Biochemist: A histidine on one of the target's helices meets several residues of the nanobody's CDR3. The target is a DUF2007 domain-containing protein from Membranihabitans, possibly just one domain.

Target sequence: MKLVHTTQDRITANIIKAELENNNIETVIMDKKDSAINSFGFLEIYVTDPEFELAKKVVHETLEEHAEE

Starting nanobody: QVQLVESGGGLVQAGGSLKVSCAASGRTSIIAVTAWFRQAPGKEREFVSGISRGGSTYYADSVKGRFTISRDNTKNTVSLQMDSLKPEDTAVYYCAARSSSLLPLEDAEYYYYWGQGTQVTVSS

Predicted complex (target, then binder):
């Protein structure tokens, strides 16, 4: 699996995961909050390598749609 | 709906200076990293410099000490001041941006938004 996005906001991560899965992209969120000393307390979003380019598009379009003006 | 437009390219003699600028428009609040890449004829696109939303700056070794990246938030513009230019700096310079921080900065595949490029030519 390949890392496509990081965020500190769980709501944002869940919205992105839902949109990726709506596009039939298998998605894993890794919570780094409690994983190591000096962790930044962030979430990593992973997808399978063949779907990386499509996932990148979905992530950015999702963020554009959910940005507050 | 993020667009990037480069400007400021041109012809300059070796040892000279040039400033290129990248104007961002649209939903720019989602941008976490803006970077400059360049591509010379017959070569792969390479990382030049980057700036994060928090203001951290990054430079490829080949340009460190000669190039300065800066951001003007009032104009949504990221600029690259290029001093002590060499013929080896001749390339098309591309502005790129992405919404993710904490991904490899030097790898073009992690950038989603790209400008059209601006030509910089350094004559000897």
């Amino acid at each position: 699996m390949k890392l496509v996005h990081t965020t500190q906001d769980r709501i944002t991560a869940n919205i992105i995961k839902a949109e990726l899965e709506n596009n039939n992209i298998e998605t894993v969120i890794m919570d780094k909050k409690d994983s190591a000393i000096n962790s930044f307390g962030f979430l990593e979003i992973y997808v399978t390598d063949p779907e990386f380019e499509l996932a990148k598009k979905v992530v950015h379009e999702t963020l554009e749609e959910h940005a507050e003006e | 709906q993020v667009q990037l437009v480069e400007s400021g390219g041109g012809l300059v003699q070796a040892g000279g200076s040039l400033k290129v600028s990248c104007a961002a428009s649209g939903r720019t609040s989602i941008i976490a990293v803006t970077a400059w890449f360049r591509q010379a004829p017959g070569k792969e696109r390479e990382f030049v410099s980057g700036i994060s939303r928090g203001g951290s700056t990054y430079y490829a070794d080949s340009v460190k000490g000669r190039f300065t990246i800066s951001r003007d938030n009032t104009k949504n513009t990221v600029s690259l001041q290029m001093d002590s230019l060499k013929p080896e700096d001749t390339a098309v310079y591309y502005c790129a941006a992405r919404s993710s921080s904490l991904l490899p900065l030097e790898d073009a595949e992690y950038y989603y938004y790209w400008g059209q490029g601006t030509q910089v030519t350094v004559s000897s």

How do they fit together?

Structural biologist: All structures and binding effects here come from computation, not measurement. Numbering runs sequentially along each chain, with no antibody scheme. That histidine is H60. CDR3 covers its helix and the target strand from K2 to T7, while CDR1 lies near target L63 and E64.

Biochemist: We begin in CDR3, with R to D at position 98. The arginine only grazes target H60.

Structural biologist: That is a predicted gain, and it becomes the running best. D98 forms a salt bridge with target K56 and hydrogen-bonds to H60. A negative charge probably suits the nearby lysine better than a positive one.

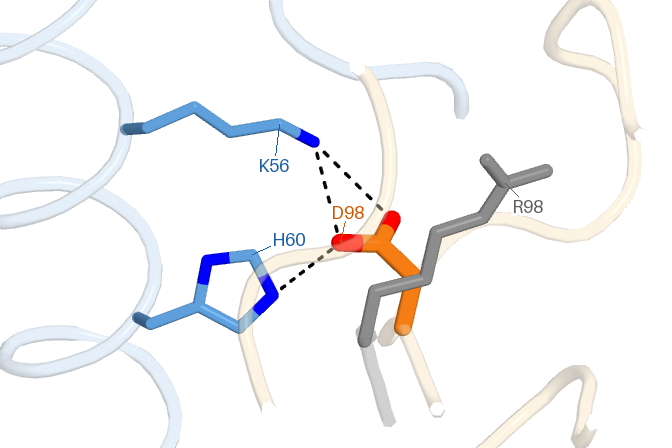
R to D at 98 beside target K56 and H60, with the old side chain gray, the new one orange and the target blue. Here and below, any dashes link polar atoms that lie close in one sampled model; some don't hold up in repeat predictions, and the text doesn't count them.

Biochemist: Next come S to H at 100 and Y to S at 113. The serine contacts target H5 and T6; the tyrosine packs against H60 and E64 and hydrogen-bonds to E64.

Structural biologist: Predicted binding is much weaker, so both are dropped. No reliable pose emerges. Histidine may crowd the strand, or serine may leave the helix uncovered.

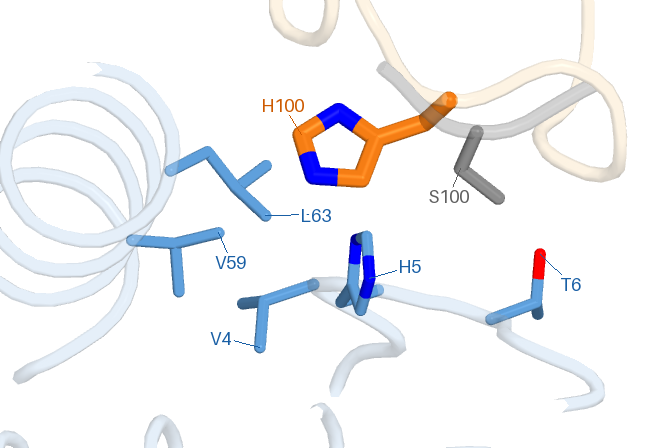
S to H at 100, with target H5, T6 and L63.

Biochemist: What about L to D at 105 and Y to Q at 110? L105 has no lasting contact. Y110 rests on target K2 and F52, and its backbone hydrogen-bonds to K56.

Structural biologist: The pair is expected to enhance affinity and is kept. Q110 retains the F52 and K56 contacts and hydrogen-bonds to the target's L3 backbone, while D105 stays unengaged. An amide may suit that strand edge, though neither swap is isolated.

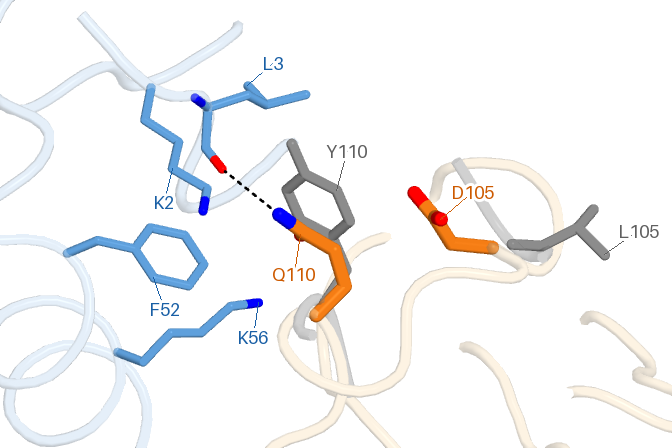
Y to Q at 110 and L to D at 105, with target K2, L3, F52 and K56.

Biochemist: Now S to E at 101 and L to I at 103. S101 hydrogen-bonds to target T6; L103 by now has no stable contact.

Structural biologist: This is computed to be favorable, and both join the running best. E101 pairs backbone to backbone with T6, packs against T7, and hydrogen-bonds to T7 and the Q8 backbone. Its longer polar reach plausibly helps, although I103, still out of contact, could contribute.

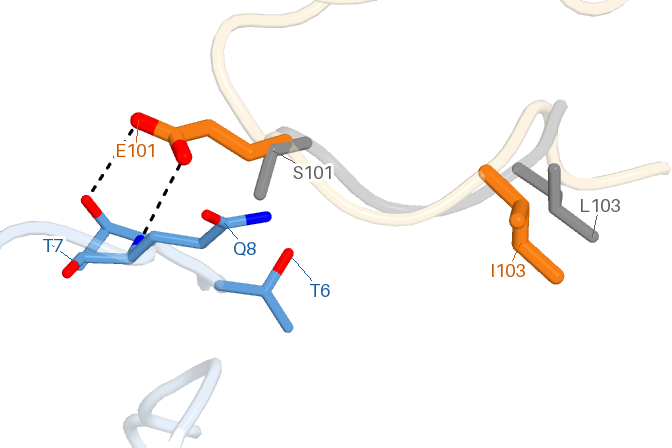
S to E at 101 and L to I at 103, with target T6, T7 and Q8.

Biochemist: Then S to A at 99, where serine hydrogen-bonds to target H5 and H60, with E to Y at 101, where glutamate holds T6 through Q8?

Structural biologist: A predicted loss, so the running best stands. A99 keeps only a backbone bond to H60. Y101 lies on target L3 and V4 instead, and binder S100 takes over the T6 pairing. The loop seems to slip along the strand.

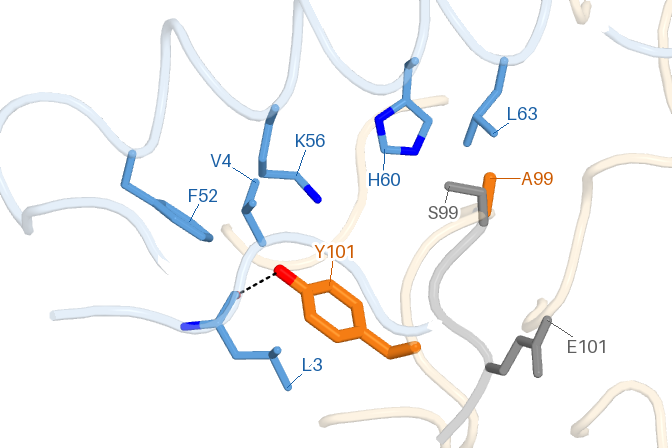
E to Y at 101 and S to A at 99, with the old binder overlaid on the new pose near target L3, V4 and H60.

Biochemist: Suppose S to A at 99, between those histidines, comes with R to K at 53, a CDR2 position without lasting contact.

Structural biologist: Predicted binding is essentially unchanged, and neither is kept. K53 remains unengaged, while A99 preserves the packing and backbone bond with H60. The serine hydroxyl looks dispensable.

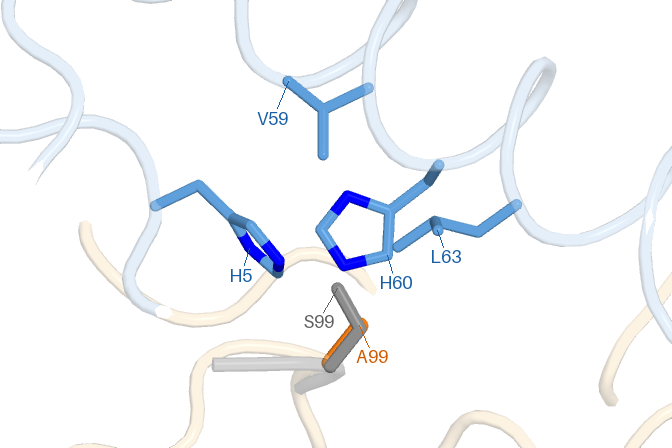
S to A at 99, with target H5 and H60.

Biochemist: And R to K at that unengaged 53, plus E to Y at 101, the partner of target T7?

Structural biologist: That is expected to reduce affinity sharply and is discarded. K53 finds no partner, and Y101 again settles on L3 and V4. Giving up T7 and Q8 is the likelier cost.

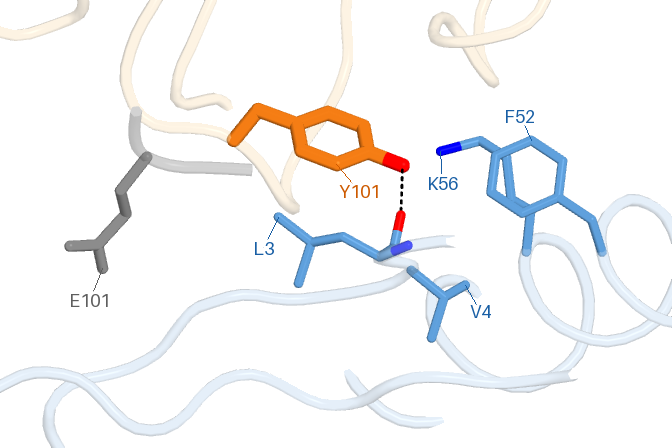
E to Y at 101 near target L3 and V4, with the old binder overlaid on the new pose.

Biochemist: Another step pairs E to Y at 101, on that same strand, with V to I at 33, a CDR1 residue without stable contact.

Structural biologist: It is computed to be unfavorable and is dropped. I33 stays unengaged and Y101 shifts as before. The contacts do not explain why this loss is milder.

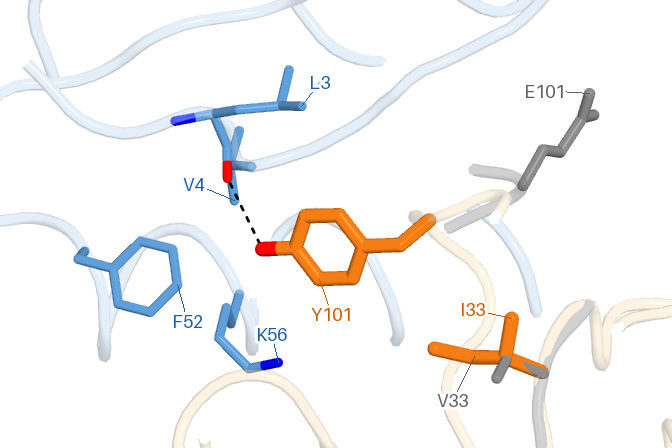
E to Y at 101 and V to I at 33 near target L3 and V4, with the old binder overlaid on the new pose.

Biochemist: What if E to Y at 101, beside target T7, accompanies S to I at the binder's position 56, which has no steady partner?

Structural biologist: A large predicted loss leaves the running best in place. I56 gains no contact. Y101 moves to L3 and V4, and binder S99 loses side-chain bonds to H5 and H60, suggesting the disturbance spreads along CDR3.

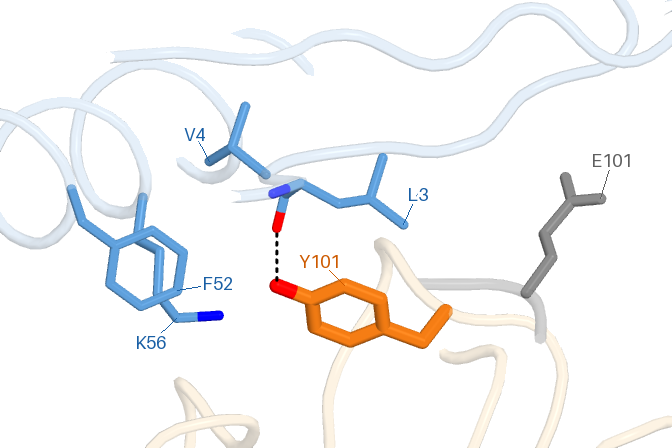
E to Y at 101, with the old binder overlaid on the new pose beside target L3 and V4.

Biochemist: Now S to A at 99, against target H5 and H60, with L to G at 102. The leucine packs on T6 and F42, and its backbone bonds to T6.

Structural biologist: Predicted binding is stronger, and both carry forward. A99 still holds H60, while G102 merely brushes F42. The contacts offer no clear explanation. Glycine might let the loop relax, but that swap is never isolated.

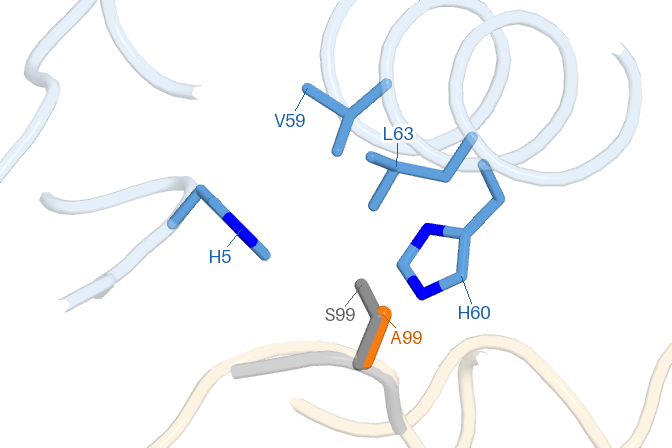
S to A at 99, with target H5, H60 and L63.

Biochemist: How about R to F at 27 and G to E at 102? R27 lies against target E64 and A67, bonding to the A67 backbone; G102 skims F42.

Structural biologist: They are computed to be strongly unfavorable and are dropped. The pose is uncertain. Phenylalanine cannot replace arginine's hydrogen bond or charge beside an acidic helix end, and glutamate may sit poorly near F42. Either could be responsible.

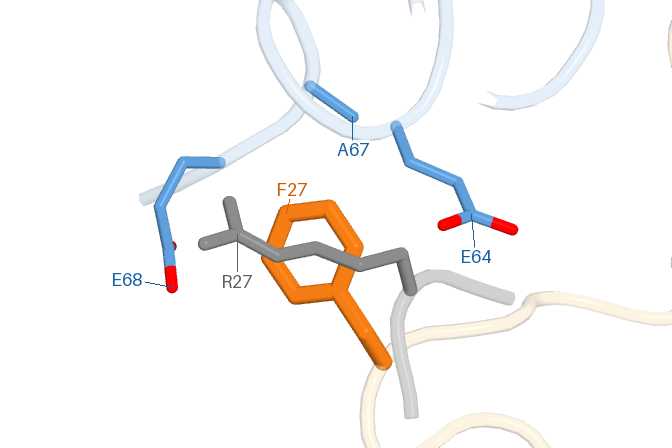
R to F at 27, with the variant overlaid on the earlier pose near target E64, A67 and E68.

Biochemist: Next, A to L at 99 and Y to D at 113. Both old residues pack against target H60, and the tyrosine bonds to E64.

Structural biologist: A large loss is predicted, with no dependable pose, so neither stays. Leucine may be too bulky there, and aspartate would put a negative charge near E64.

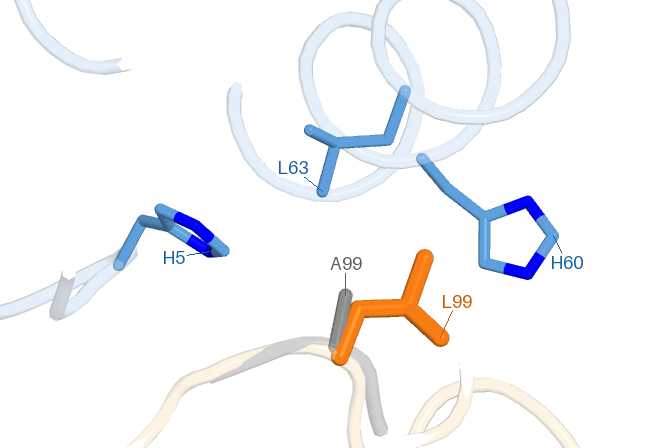
A to L at 99, with target H5, H60 and L63.

Biochemist: Take Y to V at 58, unengaged in CDR2, with E to Y at 101, still holding target T6 through Q8.

Structural biologist: Predicted binding is far weaker, and the running best remains. V58 makes no lasting contact, and Y101 only packs against L3, apparently a poor trade for glutamate's hydrogen bonds.

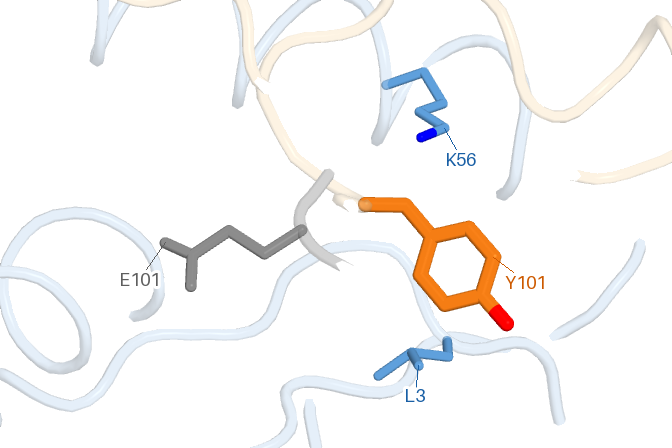
E to Y at 101 near target L3 and K56, with the old binder overlaid on the new pose.

Biochemist: And Y to P at 112 with Y to A at 113? Y112 covers target K56, K57 and H60; Y113 meets H60 and E64.

Structural biologist: These are expected to reduce affinity greatly and are discarded. No convincing pose is found. Removing both rings probably uncovers the helix, and proline may also distort the binder's backbone.

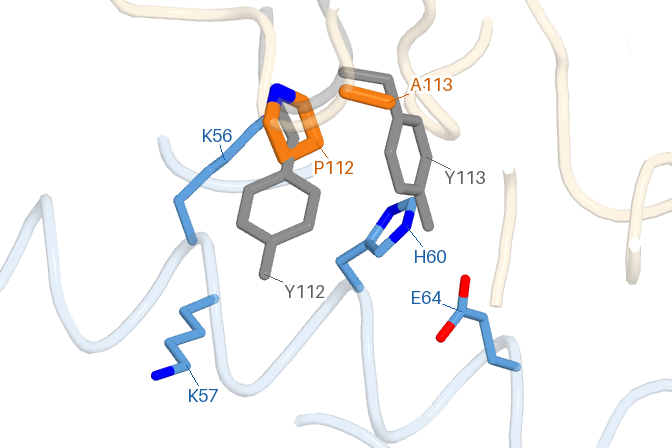
Y to P at 112 and Y to A at 113, with target K56, K57, H60 and E64.

Biochemist: What does E to Y at 101 do alone, replacing the partner of target T6, T7 and Q8?

Structural biologist: It gives a large predicted loss and is not kept. Y101 turns to L3 and V4, and binder S100 and Q110 lose their bonds to the T6 and L3 backbones. This swap suffices for a loss, probably by misaligning the loop.

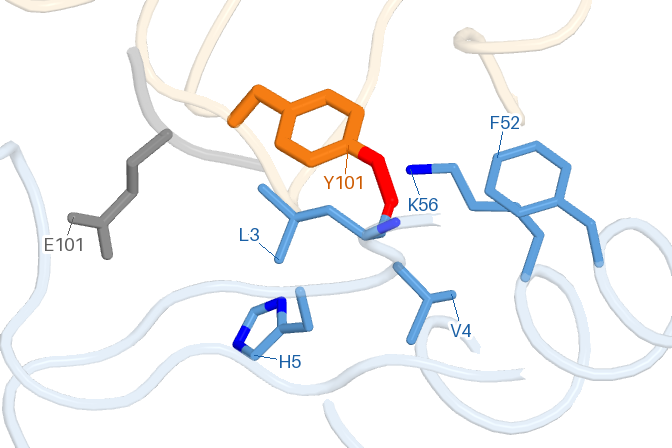
E to Y at 101, with the old binder overlaid on the new pose near target L3, V4 and H5.

Biochemist: Then V to I at 33 and G to D at 54, neither in steady contact?

Structural biologist: Predicted binding hardly changes, so the running best stays. Neither new residue engages the target, which likely explains it.

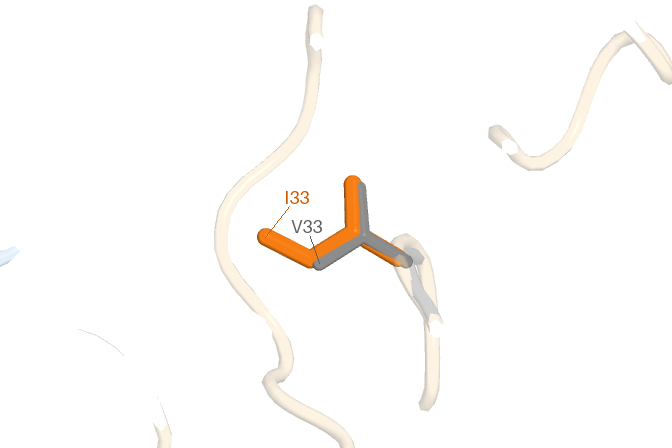
V to I at 33, with no target residue close enough to draw.

Biochemist: Which design is best overall?

Structural biologist: The one carrying D98, A99, E101, G102, I103, D105 and Q110. Its predicted binding is much stronger than the start's, with a confidently modelled interface.

Final nanobody: QVQLVESGGGLVQAGGSLKVSCAASGRTSIIAVTAWFRQAPGKEREFVSGISRGGSTYYADSVKGRFTISRDNTKNTVSLQMDSLKPEDTAVYYCAADASEGIPDEDAEQYYYWGQGTQVTVSS

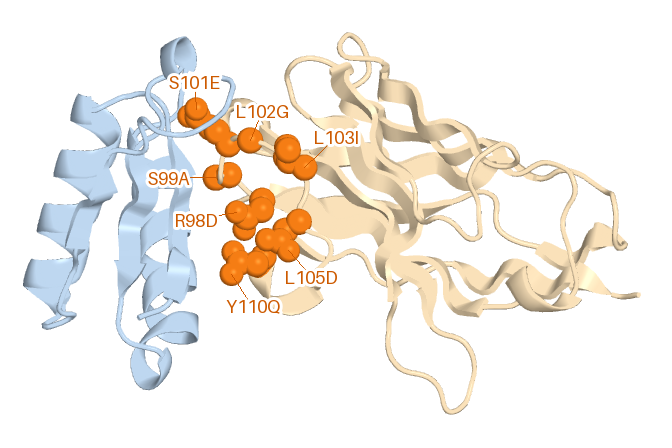
The whole final complex, with the target pale blue, the binder pale orange and changed side chains as orange spheres.

Biochemist: So what does this target want?

Structural biologist: Along the helix, the predictions favor an acid at binder position 98 for target K56 and H60, a small residue at 99, and tyrosines at 112 and 113. Along the strand, they favor small, polar S100, glutamate at 101 for T7 and Q8, and glutamine at 110 for the L3 backbone. Binder E109 pairs with target K2, and R27 and I30 cover the helix end, though their individual worth is untested.

The clearest thing to avoid is tyrosine at 101. Bulk at 99 or 100, glutamate at 102, and losing R27 or the paired tyrosines also look risky, but that evidence comes only from combined swaps.